The target is a hemerythrin family protein from Bacteroidia. The site spans its N-terminal segment and neighbouring helices, and the binder is a 119-residue nanobody.

Target sequence: MIVKWTEELTVKNEKLDAEHQKWIQILNNFYEGLRDNKPKESLLELIQEMYDYTKYHFASEEEYMKSVNYPRLAEHQEKHRYFEGRIKEFYDRINDGKLVVSLEVTNFLKTWLINHIKGEDQQYSAHKG

Starting nanobody: QVKLQESGGGLVQPGGSLRLSCASSVPVSSIDNLGWYRQAPGKQRELVAGIDDRDLRLYADSVKGRFTISRDDAKNTVFLQMNSLTTEDTAVYYCNAEDWRKGDDYQYWGQGTQVTVSS

In silico complex, binder last:
Amino acid sequence: MIVKWTEELTVKNEKLDAEHQKWIQILNNFYEGLRDNKPKESLLELIQEMYDYTKYHFASEEEYMKSVNYPRLAEHQEKHRYFEGRIKEFYDRINDGKLVVSLEVTNFLKTWLINHIKGEDQQYSAHKG
Amino acid sequence: QVKLQESGGGLVQPGGSLRLSCASSVPVSSIDNLGWYRQAPGKQRELVAGIDDRDLRLYADSVKGRFTISRDDAKNTVFLQMNSLTTEDTAVYYCNAEDWRKGDDYQYWGQGTQVTVSS
Repeated sequence: MIVKWTEELTVKNEKLDAEHQKWIQILNNFYEGLRDNKPKESLLELIQEMYDYTKYHFASEEEYMKSVNYPRLAEHQEKHRYFEGRIKEFYDRINDGKLVVSLEVTNFLKTWLINHIKGEDQQYSAHKG
Repeated sequence: QVKLQESGGGLVQPGGSLRLSCASSVPVSSIDNLGWYRQAPGKQRELVAGIDDRDLRLYADSVKGRFTISRDDAKNTVFLQMNSLTTEDTAVYYCNAEDWRKGDDYQYWGQGTQVTVSS
């Protein structure tokens, strides 16, 4: 379940690529916590870290898109708000005992993250060109 | 790219067992993540079991304790041993490989094998 950085993930921007690499590391830390049977409280801290870093990174990305007058910024921001909301939902449900931390949660986060970088993020990268 | 072929599905009674096999066209030892997904009629495909390149295993809660994922590097094969089957396990089971060294796609899928659990 580990995600590995490859050059195919680049958005040809040193700062944003570094942020994507850090984001992947935080996701991998969550996977490792599941593998090591970490207690619920430790896993919630990792989800909180994922949420905080996601918000930070999305703010950086949106600032960049504004700076290059990316025409589909609003559409991209909607995808960002969706993912932030899903992470918060997972946190709340796990904290409330309504969701067991699982492979399903991790696989959702991984799949969304990679598809977003390989799909939507490539579009603003190509715009700068 | 990576080609995967499942086998071992079939019809089985509740409480029975099946062993699924997935043959890989490349060494399974070189693949970053291997896994089994399943899709029941009218449901979304769900991850059932995974094994990484360090031989660490994770399972969906619904199969934990009943299913075992393993791989045989010499045979280039990944397995899913399924015990104590119930009708809720009826689905098409797909082998999945994740290999970030191969072009734009990082996920590769087999064609699937049907598992039917019925009394």

Every judgment of binding here, like every structure, comes from a computed model of the interface rather than a measurement. Numbering runs sequentially along each chain, not by an antibody scheme. Each round is compared with the parent sequence, the best design so far.

## Round 1: Asp32 and Tyr106

Asp32 to Ile in CDR1 accompanies Tyr106 to Phe in CDR3. Asp32 forms a salt bridge with target Lys4, and Tyr106 rests on target Ile114 and Lys118. Predicted affinity is about the same, so the parent sequence stays.

The pose shifts: Ile32 only grazes the target, Phe106 meets target Thr111, Ile114 and Asn115, and binder Trp100 gains hydrogen bonds. Gains may offset the lost salt bridge, but neither substitution is isolated.

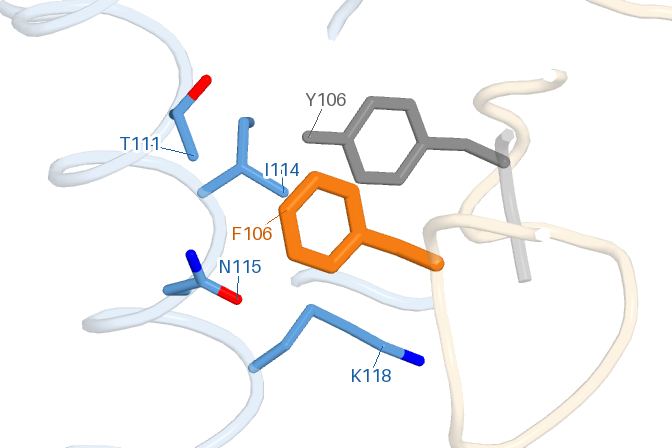
Tyr106 to Phe, with the old side chain gray, the new one orange, and target Thr111, Ile114, Asn115 and Lys118 blue. These views use one predicted model apiece and draw its polar contacts as dashes; the description keeps to bonds found in a majority of the models.

## Round 2: Asn33

Asn33 to Asp changes a CDR1 residue that lies against target Met1 and hydrogen-bonds to the backbone of target Ile2. The substitution is predicted to destabilize the complex and is dropped. No reliable pose emerges. Asp keeps the shape but adds charge and loses the amide's hydrogen-bond donor, which the target backbone may need.

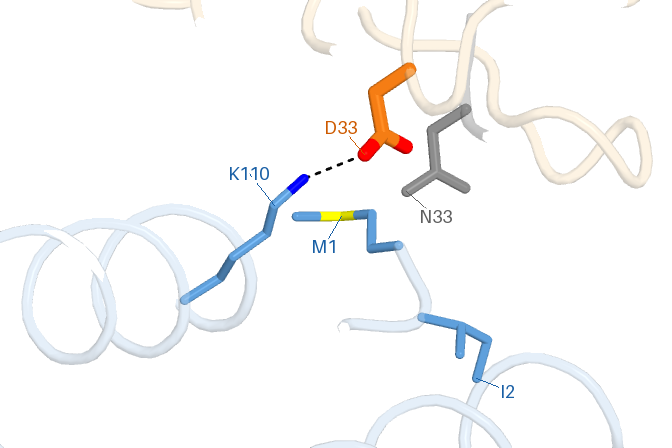
Asn33 to Asp, with target Met1, Ile2 and Lys110.

## Round 3: Asn33

Asn33 to Gln lengthens the amide side chain that meets target Met1 and Ile2. Predicted affinity is lower, and Asn remains. The binding geometry is uncertain, but an extra methylene could carry the amide past its backbone partner.

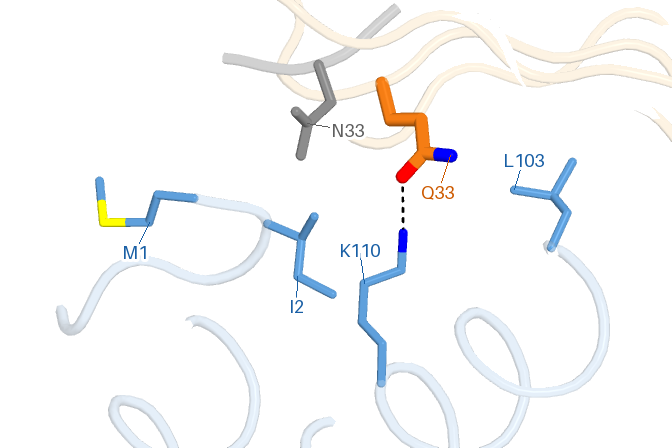
Asn33 to Gln, with target Met1, Ile2, Leu103 and Lys110.

## Round 4: Asn33

Asn33 to Glu brings both length and negative charge to the contact with target Met1 and Ile2. This is computed to be unfavorable and is set aside. The model settles on no convincing arrangement; Glu plausibly combines the drawbacks of Asp and Gln.

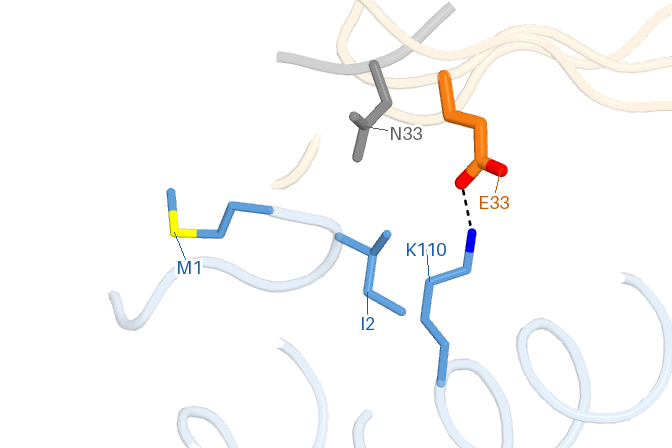
Asn33 to Glu, with target Met1, Ile2 and Lys110.

## Round 5: Gly103

Gly103 to Thr adds a branched side chain where CDR3 just brushes target Glu8. The variant has lower predicted affinity, so Gly stays. Its contacts cannot be assigned reliably. Glycine may permit a loop conformation that threonine resists.

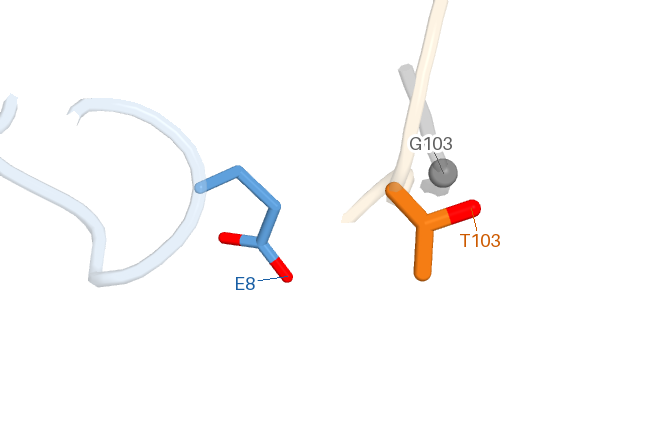
Gly103 to Thr, with target Glu8.

## Round 6: Asp52

Asp52 to Glu extends a CDR2 carboxylate that hydrogen-bonds to target Tyr31. The change is predicted to destabilize the complex and is not kept. With no trustworthy pose, a misplaced carboxylate is only a possible explanation.

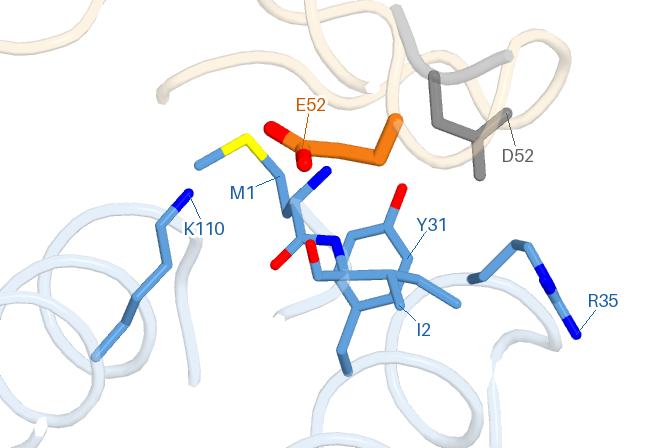
Asp52 to Glu, laid onto the parent's pose, with target Met1, Ile2, Tyr31 and Arg35.

## Round 7: Tyr106

Tyr106 to Asn replaces the ring lying on target Ile114 and Lys118 with a small amide. Predicted affinity falls, leaving the parent sequence unchanged. The variant's placement is unresolved, but Asn probably covers too little of the isoleucine and the lysine's hydrocarbon stem.

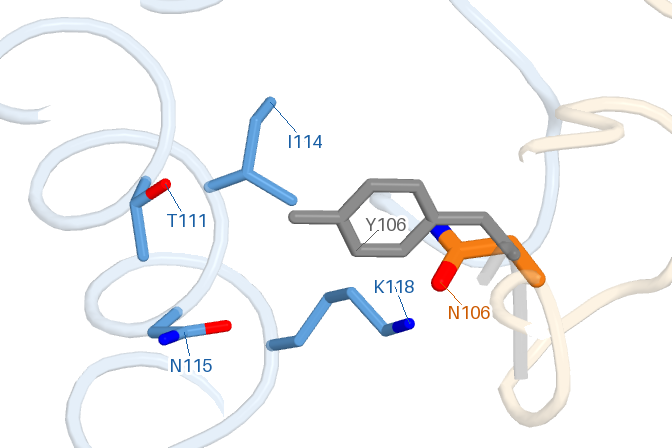
Tyr106 to Asn, with target Thr111, Ile114, Asn115 and Lys118.

## Round 8: Asn33

Asn33 to Ser shortens the polar side chain touching target Met1 and Ile2. The computed effect is unfavorable, and Asn is retained. No dependable pose results. Ser may fall short of the backbone; together with Asp, Gln and Glu, it suggests that both reach and amide chemistry matter.

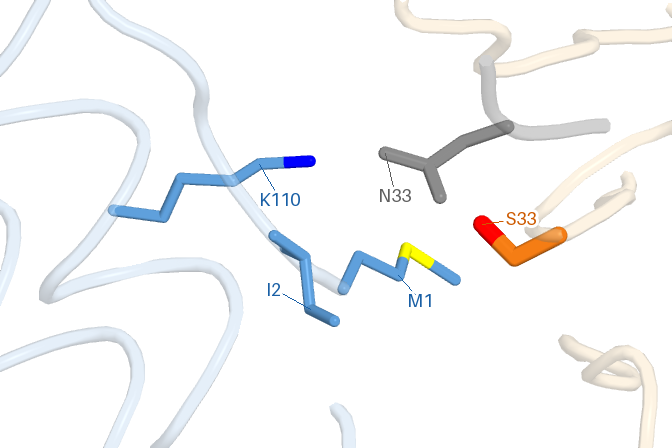
Asn33 to Ser, with target Met1, Ile2 and Lys110.

## Round 9: Leu58

Leu58 to Phe enlarges a CDR2 side chain nestled against target Tyr31 and Leu103. Predicted affinity is lower, so Leu stays. The model cannot place this variant with confidence. A rigid ring may fit this patch less well than leucine's branched tip.

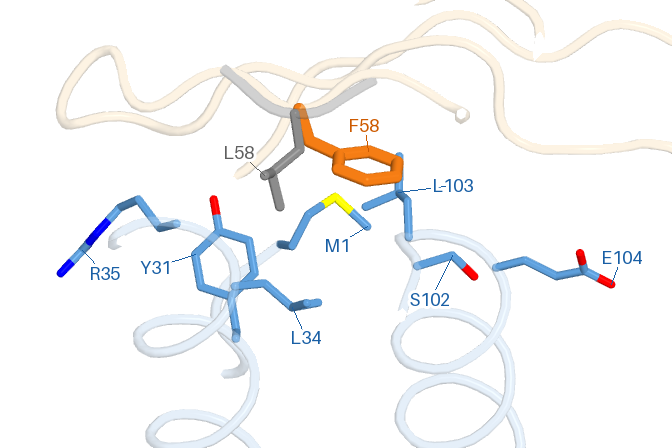
Leu58 to Phe, laid onto the parent's pose, with target Tyr31, Leu34, Arg35 and Leu103.

## Round 10: Tyr106

Tyr106 to Trp broadens the ring resting on target Ile114 and Lys118. The substitution is predicted to stabilize the complex and enters the parent sequence.

Trp106 keeps those contacts, reaches target Lys110, Thr111 and Asn115, and hydrogen-bonds to Asn115. The indole probably suits this helix by pairing a wide nonpolar face with a hydrogen-bond donor. Changes elsewhere may contribute: binder Arg54 and Asp104 no longer sit near the like charges of target Arg35 and Glu8, although Asp104 loses a backbone hydrogen bond to target Lys118.

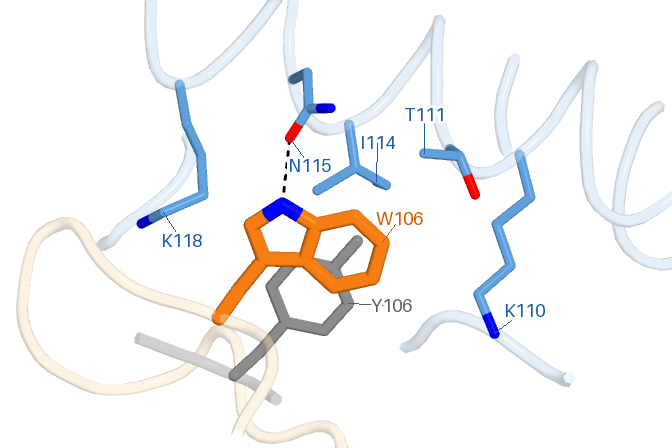
Tyr106 to Trp, with target Lys110, Thr111, Ile114, Asn115 and Lys118.

## Round 11: Asp52

Asp52 to Tyr replaces a residue that now only skims target Met1 and Ile2. The computed effect is roughly neutral, and Asp stays.

Tyr52 lies against target Ile2, Tyr31 and Leu103. Meanwhile, binder Asp53 switches its salt bridge from target Lys4 to Arg35, and binder Leu56 and Leu58 lose some packing. The ring seems to trade contacts without net benefit, and its tolerance argues against size alone explaining the Glu result.

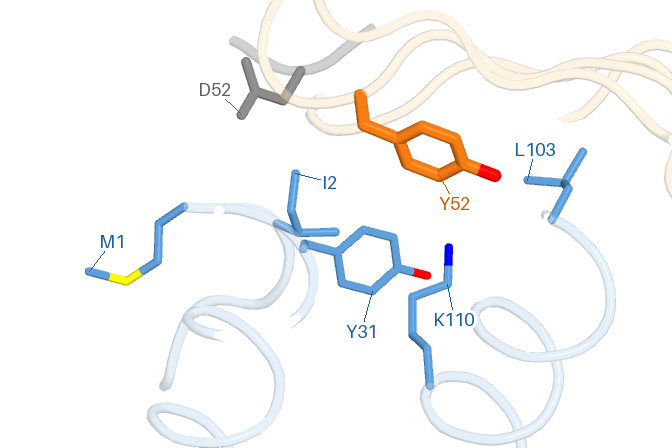
Asp52 to Tyr, with target Met1, Ile2, Tyr31 and Leu103.

## Round 12: Leu58

Leu58 to Val trims a side chain now touching target Met1, Tyr31, Leu34, Arg35 and Leu103. Predicted affinity drops, and the variant is discarded. Val58 retains only Arg35 and Leu103, while binder Leu56 loses target Met1. Valine appears too short to span the patch.

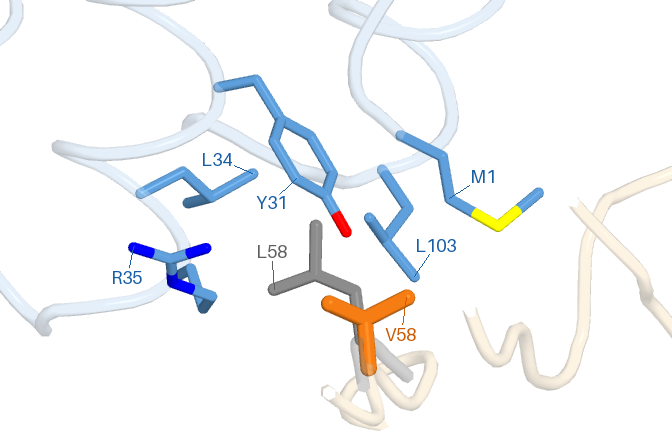
Leu58 to Val, with target Met1, Tyr31, Leu34, Arg35 and Leu103.

## Round 13: Tyr59 and Trp100

Tyr59 to Val in CDR2 comes with Trp100 to Met in CDR3. Tyr59 grazes target Leu103; Trp100 covers target Ile2, Val3, Lys4 and Leu9 and hydrogen-bonds to the Lys4 backbone. Together the substitutions are computed to be favorable, and both are carried forward.

Val59 remains marginal, while Met100 contacts target Thr6 and Ile114. Binder Leu58 loses target Tyr31, and binder Gly103 loses a backbone hydrogen bond to target Lys118. Flexible methionine may fit better between the N-terminal segment and the helix, but neither substitution can be credited alone.

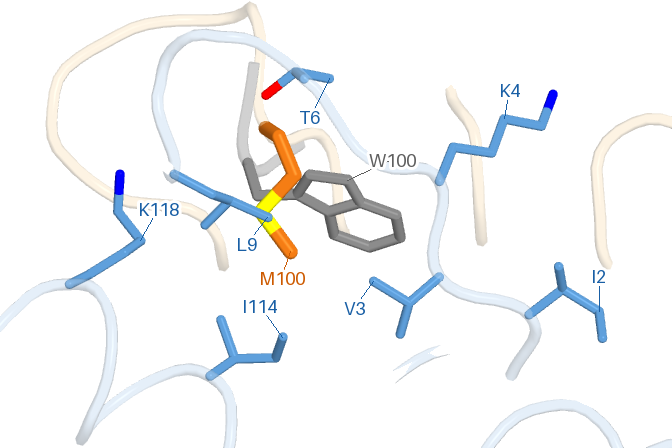
Trp100 to Met, with target Ile2, Val3, Lys4, Thr6, Leu9 and Ile114.

## Round 14: Leu58

Leu58 to Phe is tried in the current parent sequence, where Leu touches target Met1, Leu34, Arg35 and Leu103. Predicted affinity is far lower, and Leu is kept. No credible pose is found. Taken with Val, this suggests that the patch selects for size and shape as well as hydrophobicity.

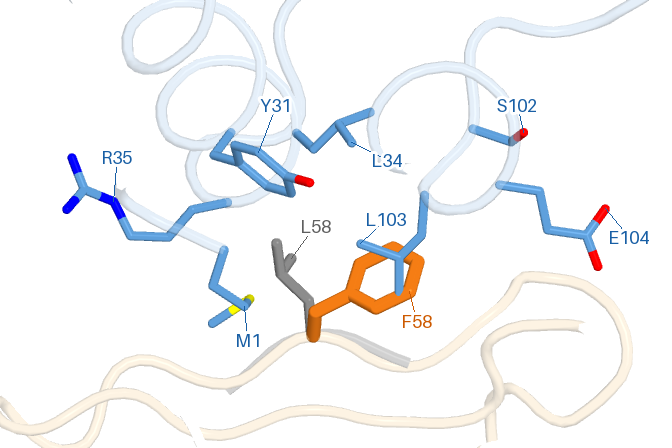
Leu58 to Phe, laid onto the parent's pose, with target Met1, Tyr31, Leu34, Arg35 and Leu103.

## Round 15: Gly50 and Asp53

Gly50 to Ser and Asp53 to Gly both alter CDR2. Gly50 scarcely meets target Met1, whereas Asp53 forms a salt bridge with target Lys4. The pair is predicted to destabilize the complex greatly and is rejected.

Ser50 adds little contact, and Gly53 holds none consistently. Binder Asn33 loses its hydrogen bond to target Ile2, and binder Leu58 and Arg101 lose some packing. The missing salt bridge is a plausible cause, though either substitution could also reshape the loop.

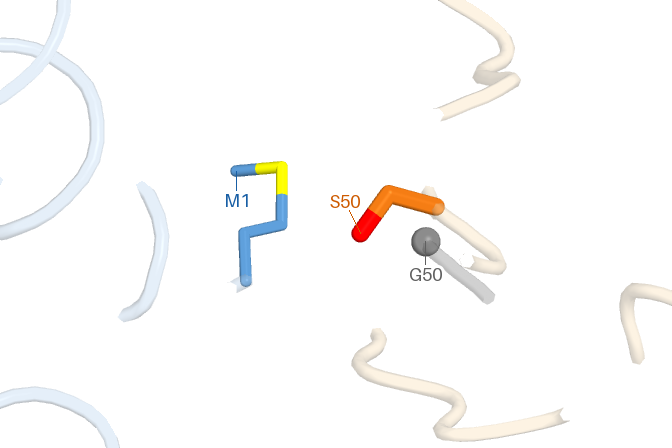
Gly50 to Ser, with target Met1.

## Round 16: Trp106

Trp106 to Ile replaces the indole that spans target Lys110, Thr111, Ile114, Asn115 and Lys118. This is computed to be strongly unfavorable, so Trp remains. The pose is too uncertain to interpret. Ile offers neither a flat face nor a side-chain donor for Asn115, and the series at this position suggests a preference for aromatic rings.

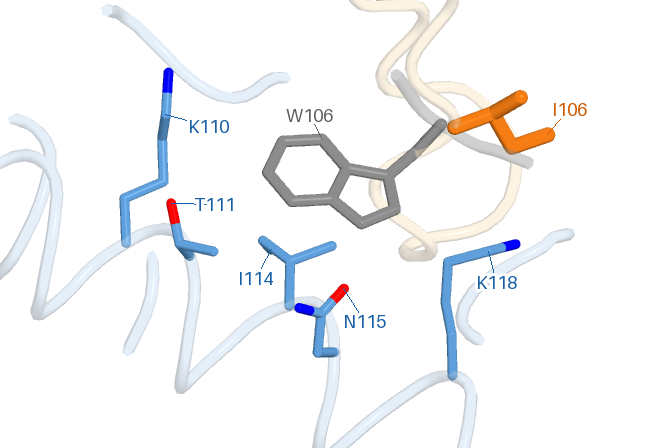
Trp106 to Ile, laid onto the parent's pose, with target Lys110, Thr111, Ile114, Asn115 and Lys118.

## Round 17: Asp104

Asp104 to Val removes a CDR3 charge that only lightly touches target Lys118. Predicted affinity is higher, and Val joins the parent sequence.

Val104 merely brushes target Lys118 and Gly119, so its own contacts do not explain the gain. The loop may settle differently: binder Met100 gains target Val3 and a backbone hydrogen bond to target Thr6. Binder Leu58 also recovers target Tyr31, while binder Asp32 loses its salt bridge and Trp106 loses target Thr111.

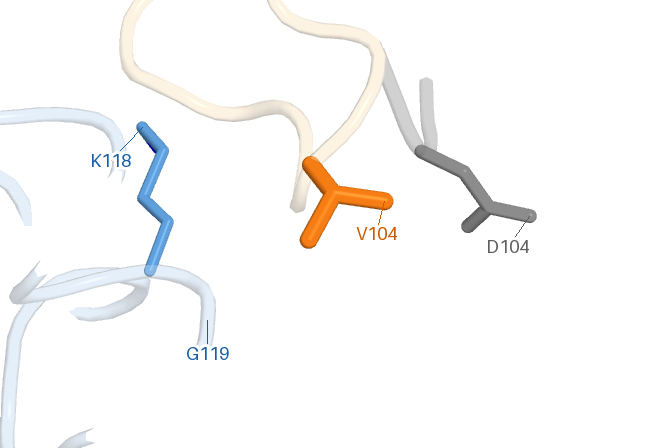
Asp104 to Val, with the old binder laid onto the new pose beside target Lys118 and Gly119.

## The resulting design

The best design carries Tyr59 to Val, Trp100 to Met, Asp104 to Val and Tyr106 to Trp. Its predicted affinity is far higher than the starting nanobody's, and its interface is modelled with confidence.

Final sequence: QVKLQESGGGLVQPGGSLRLSCASSVPVSSIDNLGWYRQAPGKQRELVAGIDDRDLRLVADSVKGRFTISRDDAKNTVFLQMNSLTTEDTAVYYCNAEDMRKGVDWQYWGQGTQVTVSS

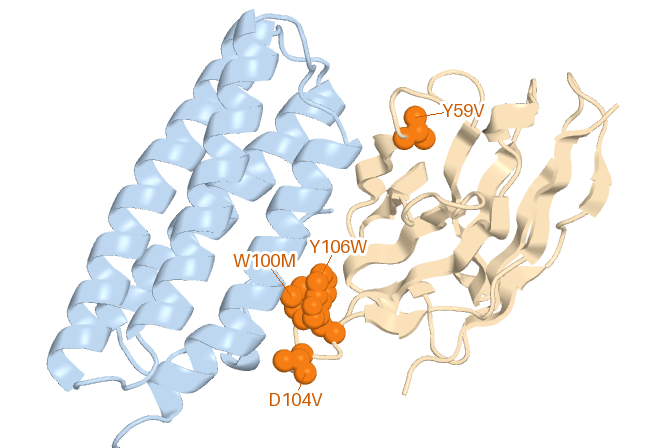
The final complex, with the target pale blue, the binder pale orange and side chains that differ from the start as orange spheres.

## What the predictions favor

The predictions favor a broad aromatic residue at binder position 106, preferably Trp, against target Ile114, Asn115 and Lys118. They prefer Leu at 58 for the patch around target Tyr31 and Leu103, and Asn at 33 for the target Ile2 backbone. In the binder's CDR3, they favor Gly103, Val104 and Met100, the last tested only together with Val59.

Modelled salt bridges join binder Asp53 to target Lys4 and binder Glu98 to target Lys110, while framework Tyr37 and Leu47 meet target Asn107. None of these is tested in isolation.

The predictions argue against changing the length or chemistry of binder Asn33, shrinking or enlarging Leu58, and removing the ring at 106. They also disfavor Glu52, Thr103, and Ser50 combined with Gly53.